# Mutating an antibody Fv against autoinducer 2-degrading protein

An arginine projects from a helix of the target, the autoinducer 2-degrading protein of Spirochaetaceae, and meets both chains of the starting Fv. Every structure and binding effect described here is computed, not measured.

Target: MIAKPSQLSYRIGMEVRVVTICVKPEYYDQFEEVTAKNHAASLEEPGVVRFDVLKDEQNPGVYALYEMYRDSGAILAHKESRHYKAWRDQVEPMMEHPRHGMDFTLLYPEKTGKD

Starting Fv: VH: QVQLQESGPGLVKPSETLSLTCTVSGGSISLIRYDLGWIRQPPGKGLEWIGSIFYRESTDYNPSLKSRVTISVDTSKNQFSLKMNSMTAADTAVYYCARTRDDDDDDDDDGSFFGFAYWGQGTLVTVSS VL: QSALTQPPSVSGAPGQRVAISCTGSSAMKSEILIAHWYQQLPRTAPKLLIYGNNKRPSGVPDRFSGSQSGTSASLVITGLQPEDEADYFCQSYHLLKSQSVFGTGTKVTVL

Predicted starting complex, target first:
């Protein structure tokens, strides 16, 4: 039995990573400022489709990153980038505890608006 | 064991261009895992970062030197280079090449990437007529 | 480019404790100072002594330690020995300006 061509297409599908971050009160402004630079640089990566920085309206200091990648290889490329490493080094001491990441396969929408 | 070695002229005339090369041994250059940099030290004075070359051969330079400095890499020769135009007596210094820590081995080791773990022995460049 | 500020010199007798400060400029107030420390013996290249504020590379004695608070970092040498007489530099990466910045340097004298 041979592998179906459609299964190979499935392995290239969009990947979403949602990262929840809890920031110490003394670092809210600094976190947002350094994260803005990482956001701008991440959007220049060819494998990054979206990179949204979200702030919890109910819980001060709680943030989420909604990151959409063309495939899992693009996630690896992001973590190997210099702007990610610079951001990581700055924000990890700002966190109340280690950030929590969840990985998803995009089910809907089936297409994105990014050209 | 990774080692860095500077090579180039020890004497440069005013207004001329300095060209230095750093040869890396004990491992292949990988700009994915670390930065390569040039740092100088005028006699009896402190360390001054000149610039770095990193992922996809992108460069950052000290703003006070940026207009005269080019850093490049040749991975086939396992070398990276510094070119500095319009040299003056104020540019007399020991020039070091350096490499940051390998991020791979310390993935949970935050704050570590931008420290320069490997240094050449340094080469004195004197700017004199 | 603004250097990180260090005292020009500190001194201590053998066995004593010395501390060296490293302070970022006001332009760095939006960032945590992540200090890397170098020991430079006479006529030698700098050697990485502490990285990421408080981590020691293999082979560095545990009498060297580092810490950080806000825009300031500190290198502490306990049990001071004659071979510790050297220049010490801090260094940090300024993320918002995309610049690596060295401190002004501190000469440690062992009395």
């Amino acid at each position: 039995m041979i592998a179906k061509p459609s299964q190979l297409s499935y392995r290239i599908g969009m990947e979403v990573r949602v990262v929840t971050i809890c920031v110490k009160p003394e670092y809210y402004d600094q976190f947002e400022e350094v994260t803005a630079k990482n956001h701008a640089a991440s959007l220049e990566e060819p494998g990054v489709v979206r990179f949204d920085v979200l702030k919890d309206e109910q819980n001060p200091g709680v943030y989420a990153l909604y990151e959409m990648y063309r495939d899992s290889g693009a996630i690896l490329a992001h973590k190997e980038s210099r702007h990610y490493k610079a951001w990581r080094d700055q924000v990890e001491p700002m966190m109340e505890h280690p950030r929590h990441g969840m990985d998803f396969t995009l089910l809907y929408p089936e297409k994105t608006g990014k050209d | 064991q990774v080692q860095l070695q500077e090579s180039g002229p020890g004497l440069v005339k005013p207004s001329e261009t300095l060209s230095l090369t750093c040869t890396v041994s004990g491992g292949s250059i990988s700009l994915i895992r670390y930065d390569l940099g040039w740092i100088r030290q005028p006699p009896g004075k402190g360390l001054e970062w000149i610039g770095s070359i990193f992922y996809r051969e992108s460069t950052d330079y000290n703003p006070s030197l940026k207009s005269r400095v080019t850093i490049s890499v040749d991975t086939s020769k396992n070398q990276f280079s510094l070119k500095m135009n319009s040299m003056t007596a104020a540019d007399t210094a020991v020039y070091y090449c350096a490499r940051t820590r390998d991020d791979d081995d310390d993935d949970d080791d935050d704050g570590s990437f931008f420290g320069f773990a490997y240094w050449g022995q340094g080469t004195l460049v004197t700017v004199s007529s | 480019q603004s250097a990180l500020t260090q005292p020009p010199s500190v001194s201590g007798a053998p066995g004593q404790r010395v501390a060296i400060s490293c302070t970022g400029s006001s332009a760095m107030k939006s960032e945590i100072l992540i200090a890397h420390w170098y020991q430079q013996l006479p006529r030698t290249a700098p050697k990485l002594l502490i990285y990421g504020n408080n981590k020691r590379p293999s082979g560095v004695p545990d009498r060297f330690s580092g810490s950080q608070s806000g825009t300031s970092a500190s290198l502490v040498i306990t049990g001071l020995q004659p071979e510790d007489e050297a220049d010490y530099f801090c260094q940090s990466y300024h993320l918002l300006k995309s610049q690596s910045v060295f401190g002004t340097g501190t000469k440690v004298t062992v009395l």

Binder residues are marked HC (heavy chain) or LC (light chain), and unmarked residues are the target's. Numbering is sequential along each chain.

## Trial 1: HC I32S/D110G/F114G

HC I32 contacts E80 and K85, HC D110 lies against the like-charged E92, and HC F114 rests on R82 and A86. One would expect this variant to bind about as tightly as the start, which is retained. The smaller residues make little contact, but HC F113 picks up R82 and A86, perhaps covering for the missing ring.

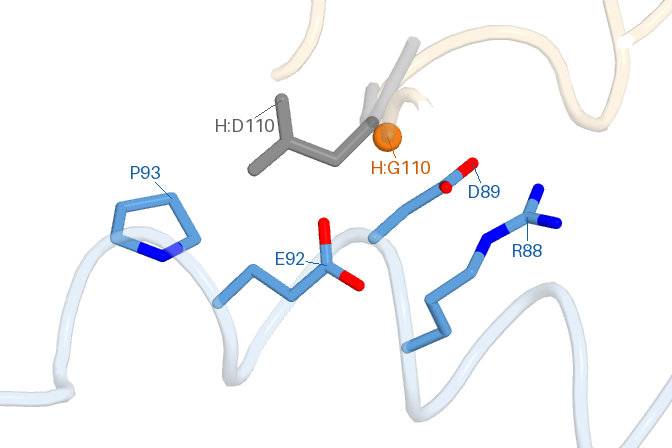
HC D110G with R88, D89, E92 and P93, showing the old side chain in gray, the new in orange and the target's residues in blue. In every panel, a dashed line is a polar contact in that particular model; the text counts only contacts that most of the models share.

## Trial 2: HC G111R and LC Y93S

HC G111 makes a backbone hydrogen bond to D89, while LC Y93 leans on R82 and hydrogen-bonds to it. Adding these mutations should make binding much weaker. No reliable pose emerges; crowding at the glycine position and loss of the tyrosine are both plausible causes.

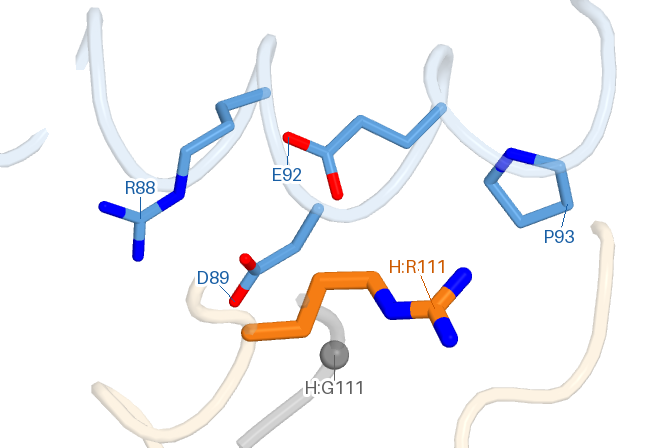
HC G111R with R88, D89, E92 and P93.

## Trial 3: HC F54Y/F114R

Both phenylalanines lie against R82, and HC F114 also meets A86. Put simply, the pair is predicted to make the Fv stick far less tightly. Its placement is uncertain, so repulsion between the new arginine and R82 is only a guess.

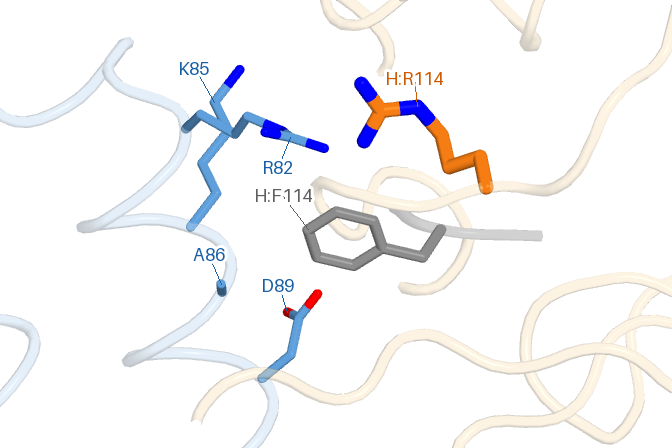
HC F114R with R82, K85, A86 and D89.

## Trial 4: HC D109G

HC D109, in the acidic stretch of CDR-H3, has no lasting target contact. One would expect about the same affinity with glycine. It finds no partner either, which probably explains the indifference.

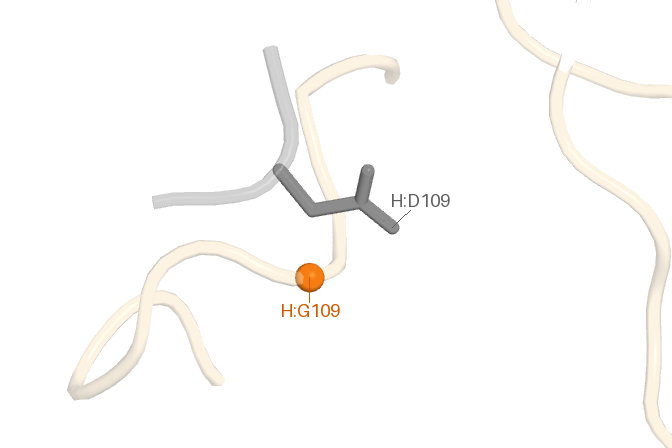
HC D109G, with the old binder laid onto the new pose and no target residue near enough to draw.

## Trial 5: HC D35Q and LC I32L/Y93D

HC D35 salt-bridges R82, which LC Y93 also holds. LC I32 sits against Y27, P93 and M94, with a backbone hydrogen bond to Q90. These changes should weaken binding greatly. The complex cannot be modelled reliably, possibly because R82 loses two established partners at once.

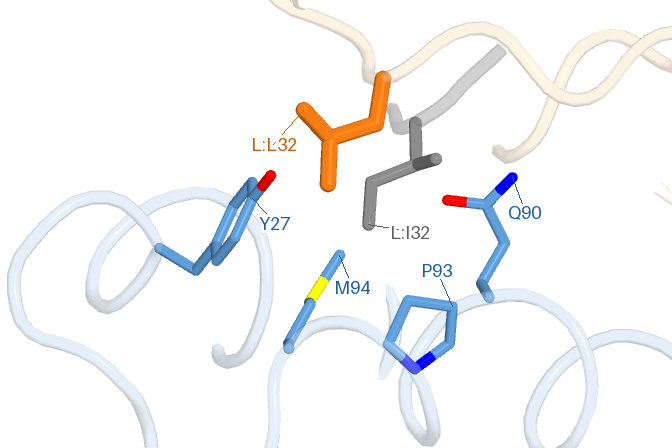
LC I32L, laid onto the earlier pose, with Y27, Q90, P93 and M94.

## Trial 6: HC Y55H/F113Y and LC S30G

HC Y55 has no steady partner, HC F113 lies along K85, and LC S30 hydrogen-bonds to E33. In short, the Fv is predicted to stick more tightly, and all three mutations carry forward. HC Y113 stays on K85, LC G30 only grazes the target, and LC I32 gains packing against Q90. Glycine may let CDR-L1 settle, but no mutation is isolated here.

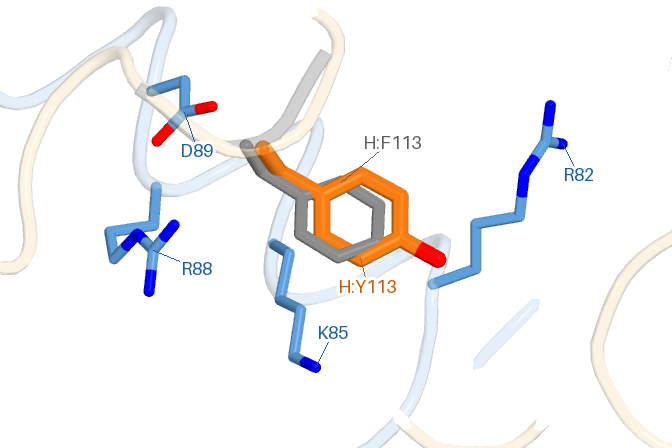
HC F113Y with R82, K85, R88 and D89.

## Trial 7: HC D35Q and LC I32E/Y93I

HC D35 and LC Y93 hold R82, while LC I32 covers Y27, Q90 and P93. One would expect far weaker binding than with the best design so far. There is no trustworthy pose, though a charge on that largely nonpolar patch could compound the losses at R82.

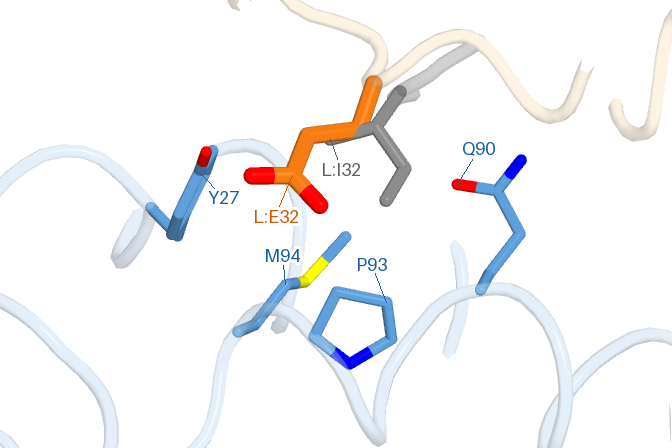
LC I32E, laid onto the earlier pose, with Y27, Q90, P93 and M94.

## Trial 8: HC D60E

HC D60, in CDR-H2, forms a salt bridge with R82. Lengthening it should leave binding about the same, and the mutation is set aside. The bridge survives and HC D110 gains one to R88, but LC Y93 loses packing and LC L96 its hydrogen bond to K37. These shifts may cancel.

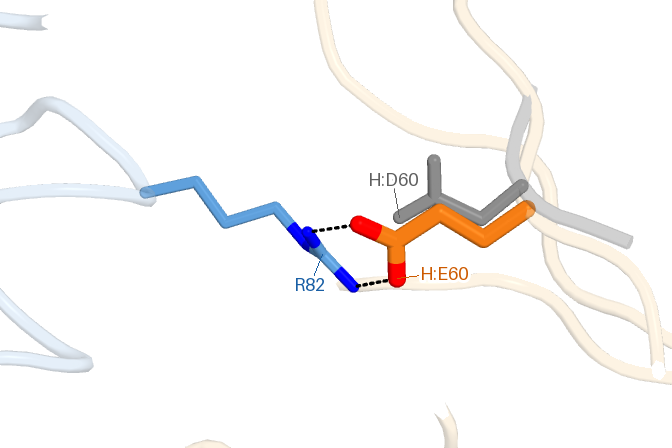
HC D60E with R82.

## Trial 9: LC I32S/L96E

LC I32 covers Y27, Q90 and P93; LC L96 lies on E33 and V34, with a backbone hydrogen bond to K37. Put simply, the modelled grip becomes much weaker. The serine keeps only Q90, the glutamate salt-bridges K37, and the pose shifts. New polar contacts apparently cannot replace the lost hydrophobic packing.

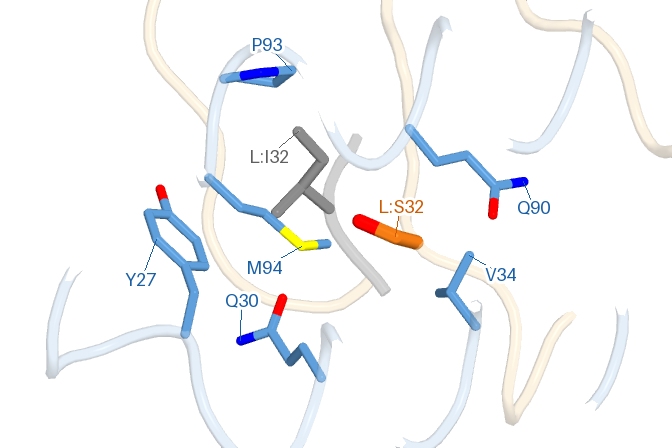
LC I32S with Y27, Q30, V34, Q90, P93 and M94.

## Trial 10: HC D110E/Y113F

HC D110 sits near E92, and HC Y113 against K85. One would expect this variant to bind about as tightly as the best design so far, which stands. The like charges remain close, while phenylalanine keeps K85 and adds a backbone hydrogen bond to D89. The tyrosine hydroxyl seems dispensable.

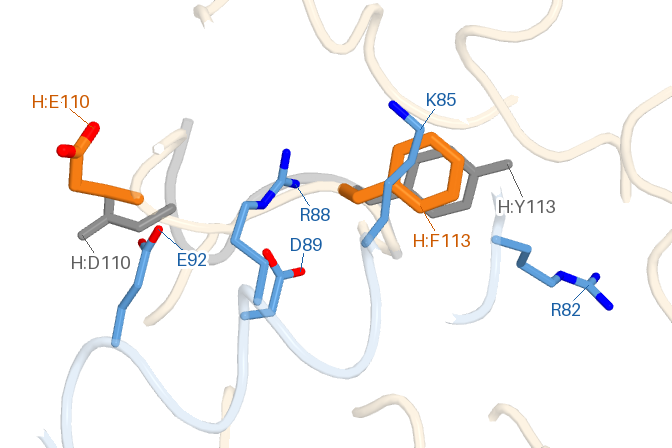
HC D110E/Y113F with R82, K85, R88, D89 and E92.

## Trial 11: HC R33K/D60E

HC R33 just brushes K85, and HC D60 pairs with R82. Adding both mutations should tighten binding, and both are kept. HC K33 has no steady contact, HC E60 retains the bridge, and HC D110 engages R88. Since HC D60E alone changed little, the lysine appears to matter, alone or in combination, though the contacts do not show why.

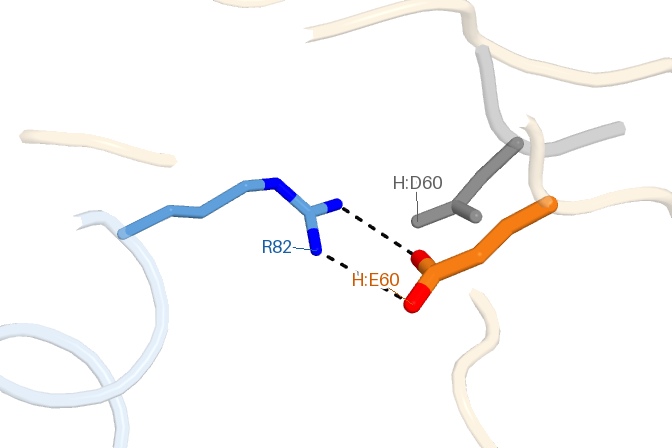
HC D60E with R82.

## Trial 12: HC F114N

HC F114 spans R82 and A86. In short, asparagine is predicted to make the Fv stick far less tightly. It scarcely reaches R82, and HC D110 lets go of R88. Lost ring packing is the likely cost; glycine may have been tolerated in trial 1 because HC F113 filled in, a rescue not seen here.

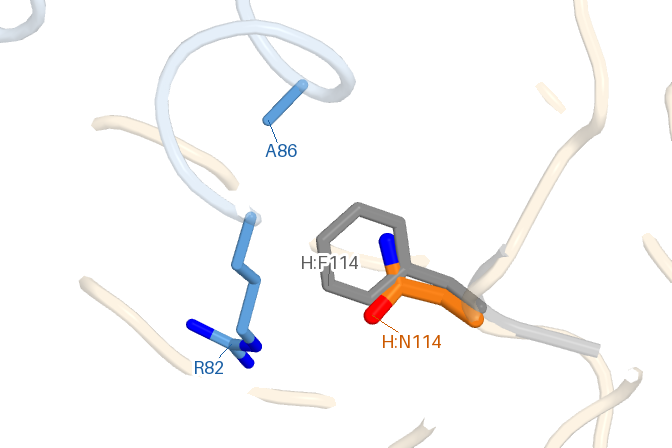
HC F114N with R82 and A86.

## Trial 13: HC F114L and LC Y93D/L96Y

HC F114 and LC Y93 both contact R82, and LC L96 rests on E33 and V34. One would expect much weaker binding from this variant. Without a dependable pose, the effect of removing two rings near R82 cannot be separated from that of enlarging the leucine.

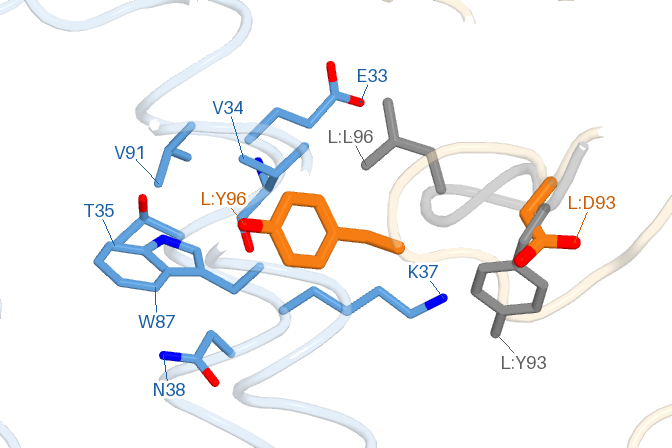
LC Y93D/L96Y, laid onto the earlier pose, with E33, V34, T35, K37, N38, W87 and V91.

## Trial 14: HC F54D

HC F54 presses its ring against R82. Introducing aspartate should make binding tighter, and it carries forward. HC D54 keeps the contact and adds a third salt bridge to R82. Nearby, HC S58 gains a backbone hydrogen bond to R82 and HC R56 reaches A77, although HC D110 loses R88. Better charge pairing probably draws CDR-H2 in.

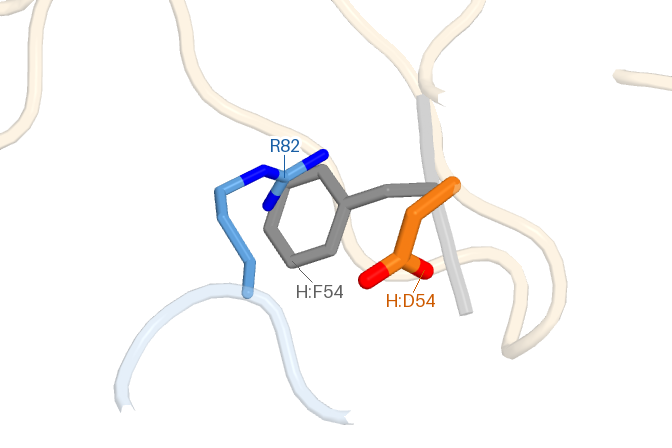
HC F54D with R82, the old binder laid onto the new pose.

## Trial 15: HC R56M/E60Q and LC G30Y

HC R56 touches A77, HC E60 bridges to R82, and LC G30 skims Q30, E33 and V34. Put simply, the Fv is predicted to stick much as before, so nothing is adopted. The A77 contact and that salt bridge disappear, perhaps offset by LC Y30 settling on D29 and E33.

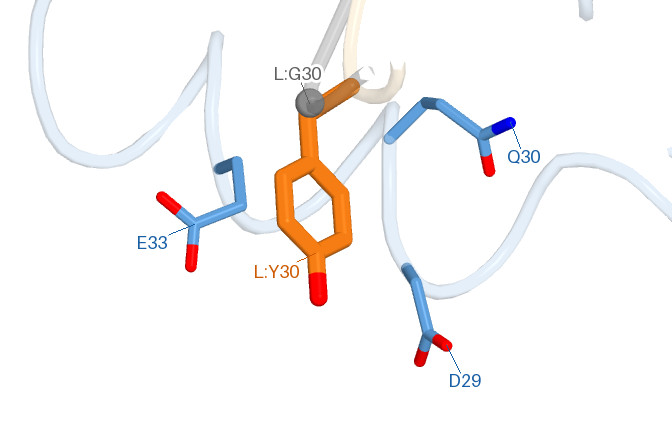
LC G30Y with D29, Q30 and E33.

## Trial 16: HC D54Y/H55K

HC D54 pairs with R82, and HC H55 now lies against E80. One would expect far weaker binding than with the best design so far. Tyrosine still touches R82 and hydrogen-bonds to the E80 backbone, but lysine finds no steady partner. Losing the salt bridge along with packing on E80 and A77 probably outweighs the new bond.

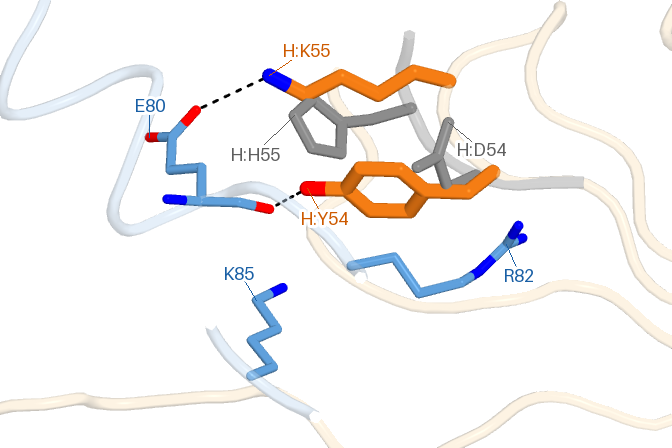
HC D54Y/H55K with E80, R82 and K85.

## HC R33K/F54D/Y55H/D60E/F113Y and LC S30G together

The best design overall comes from trial 14 and includes the mutations of trials 6 and 11. Its interface is confidently modelled, and it is predicted to bind far more tightly than the start.

Final Fv: VH: QVQLQESGPGLVKPSETLSLTCTVSGGSISLIKYDLGWIRQPPGKGLEWIGSIDHRESTEYNPSLKSRVTISVDTSKNQFSLKMNSMTAADTAVYYCARTRDDDDDDDDDGSYFGFAYWGQGTLVTVSS VL: QSALTQPPSVSGAPGQRVAISCTGSSAMKGEILIAHWYQQLPRTAPKLLIYGNNKRPSGVPDRFSGSQSGTSASLVITGLQPEDEADYFCQSYHLLKSQSVFGTGTKVTVL

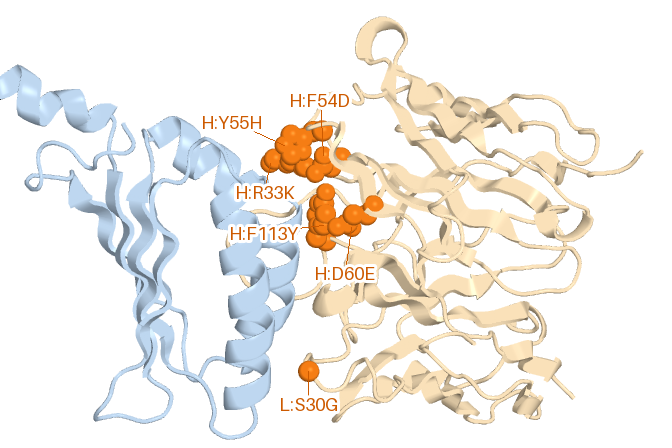
The final complex, target pale blue and binder pale orange, with side chains that differ from the start as orange spheres.

The predictions favor surrounding R82 with acids at HC 35, 54 and 60 and aromatic rings at HC 114 and LC 93. Single mutations support HC D54 and HC F114 most directly. HC D35 and LC Y93 change only alongside other residues, and the charge at HC 60 appears negotiable.

Further along the site, the models favor either phenylalanine or tyrosine at HC 113 against K85, and aliphatic side chains at LC 32, over Y27 and P93, and LC 96, over V34. HC D103 on R88 and LC L95 and LC S98 on K37 persist but go untested, while the acids at HC 109 and 110 seem optional. The changes to avoid, by these predictions, are making the light chain's hydrophobic contacts polar, putting positive charge beside R82, and removing its packing partners without supplying a replacement contact.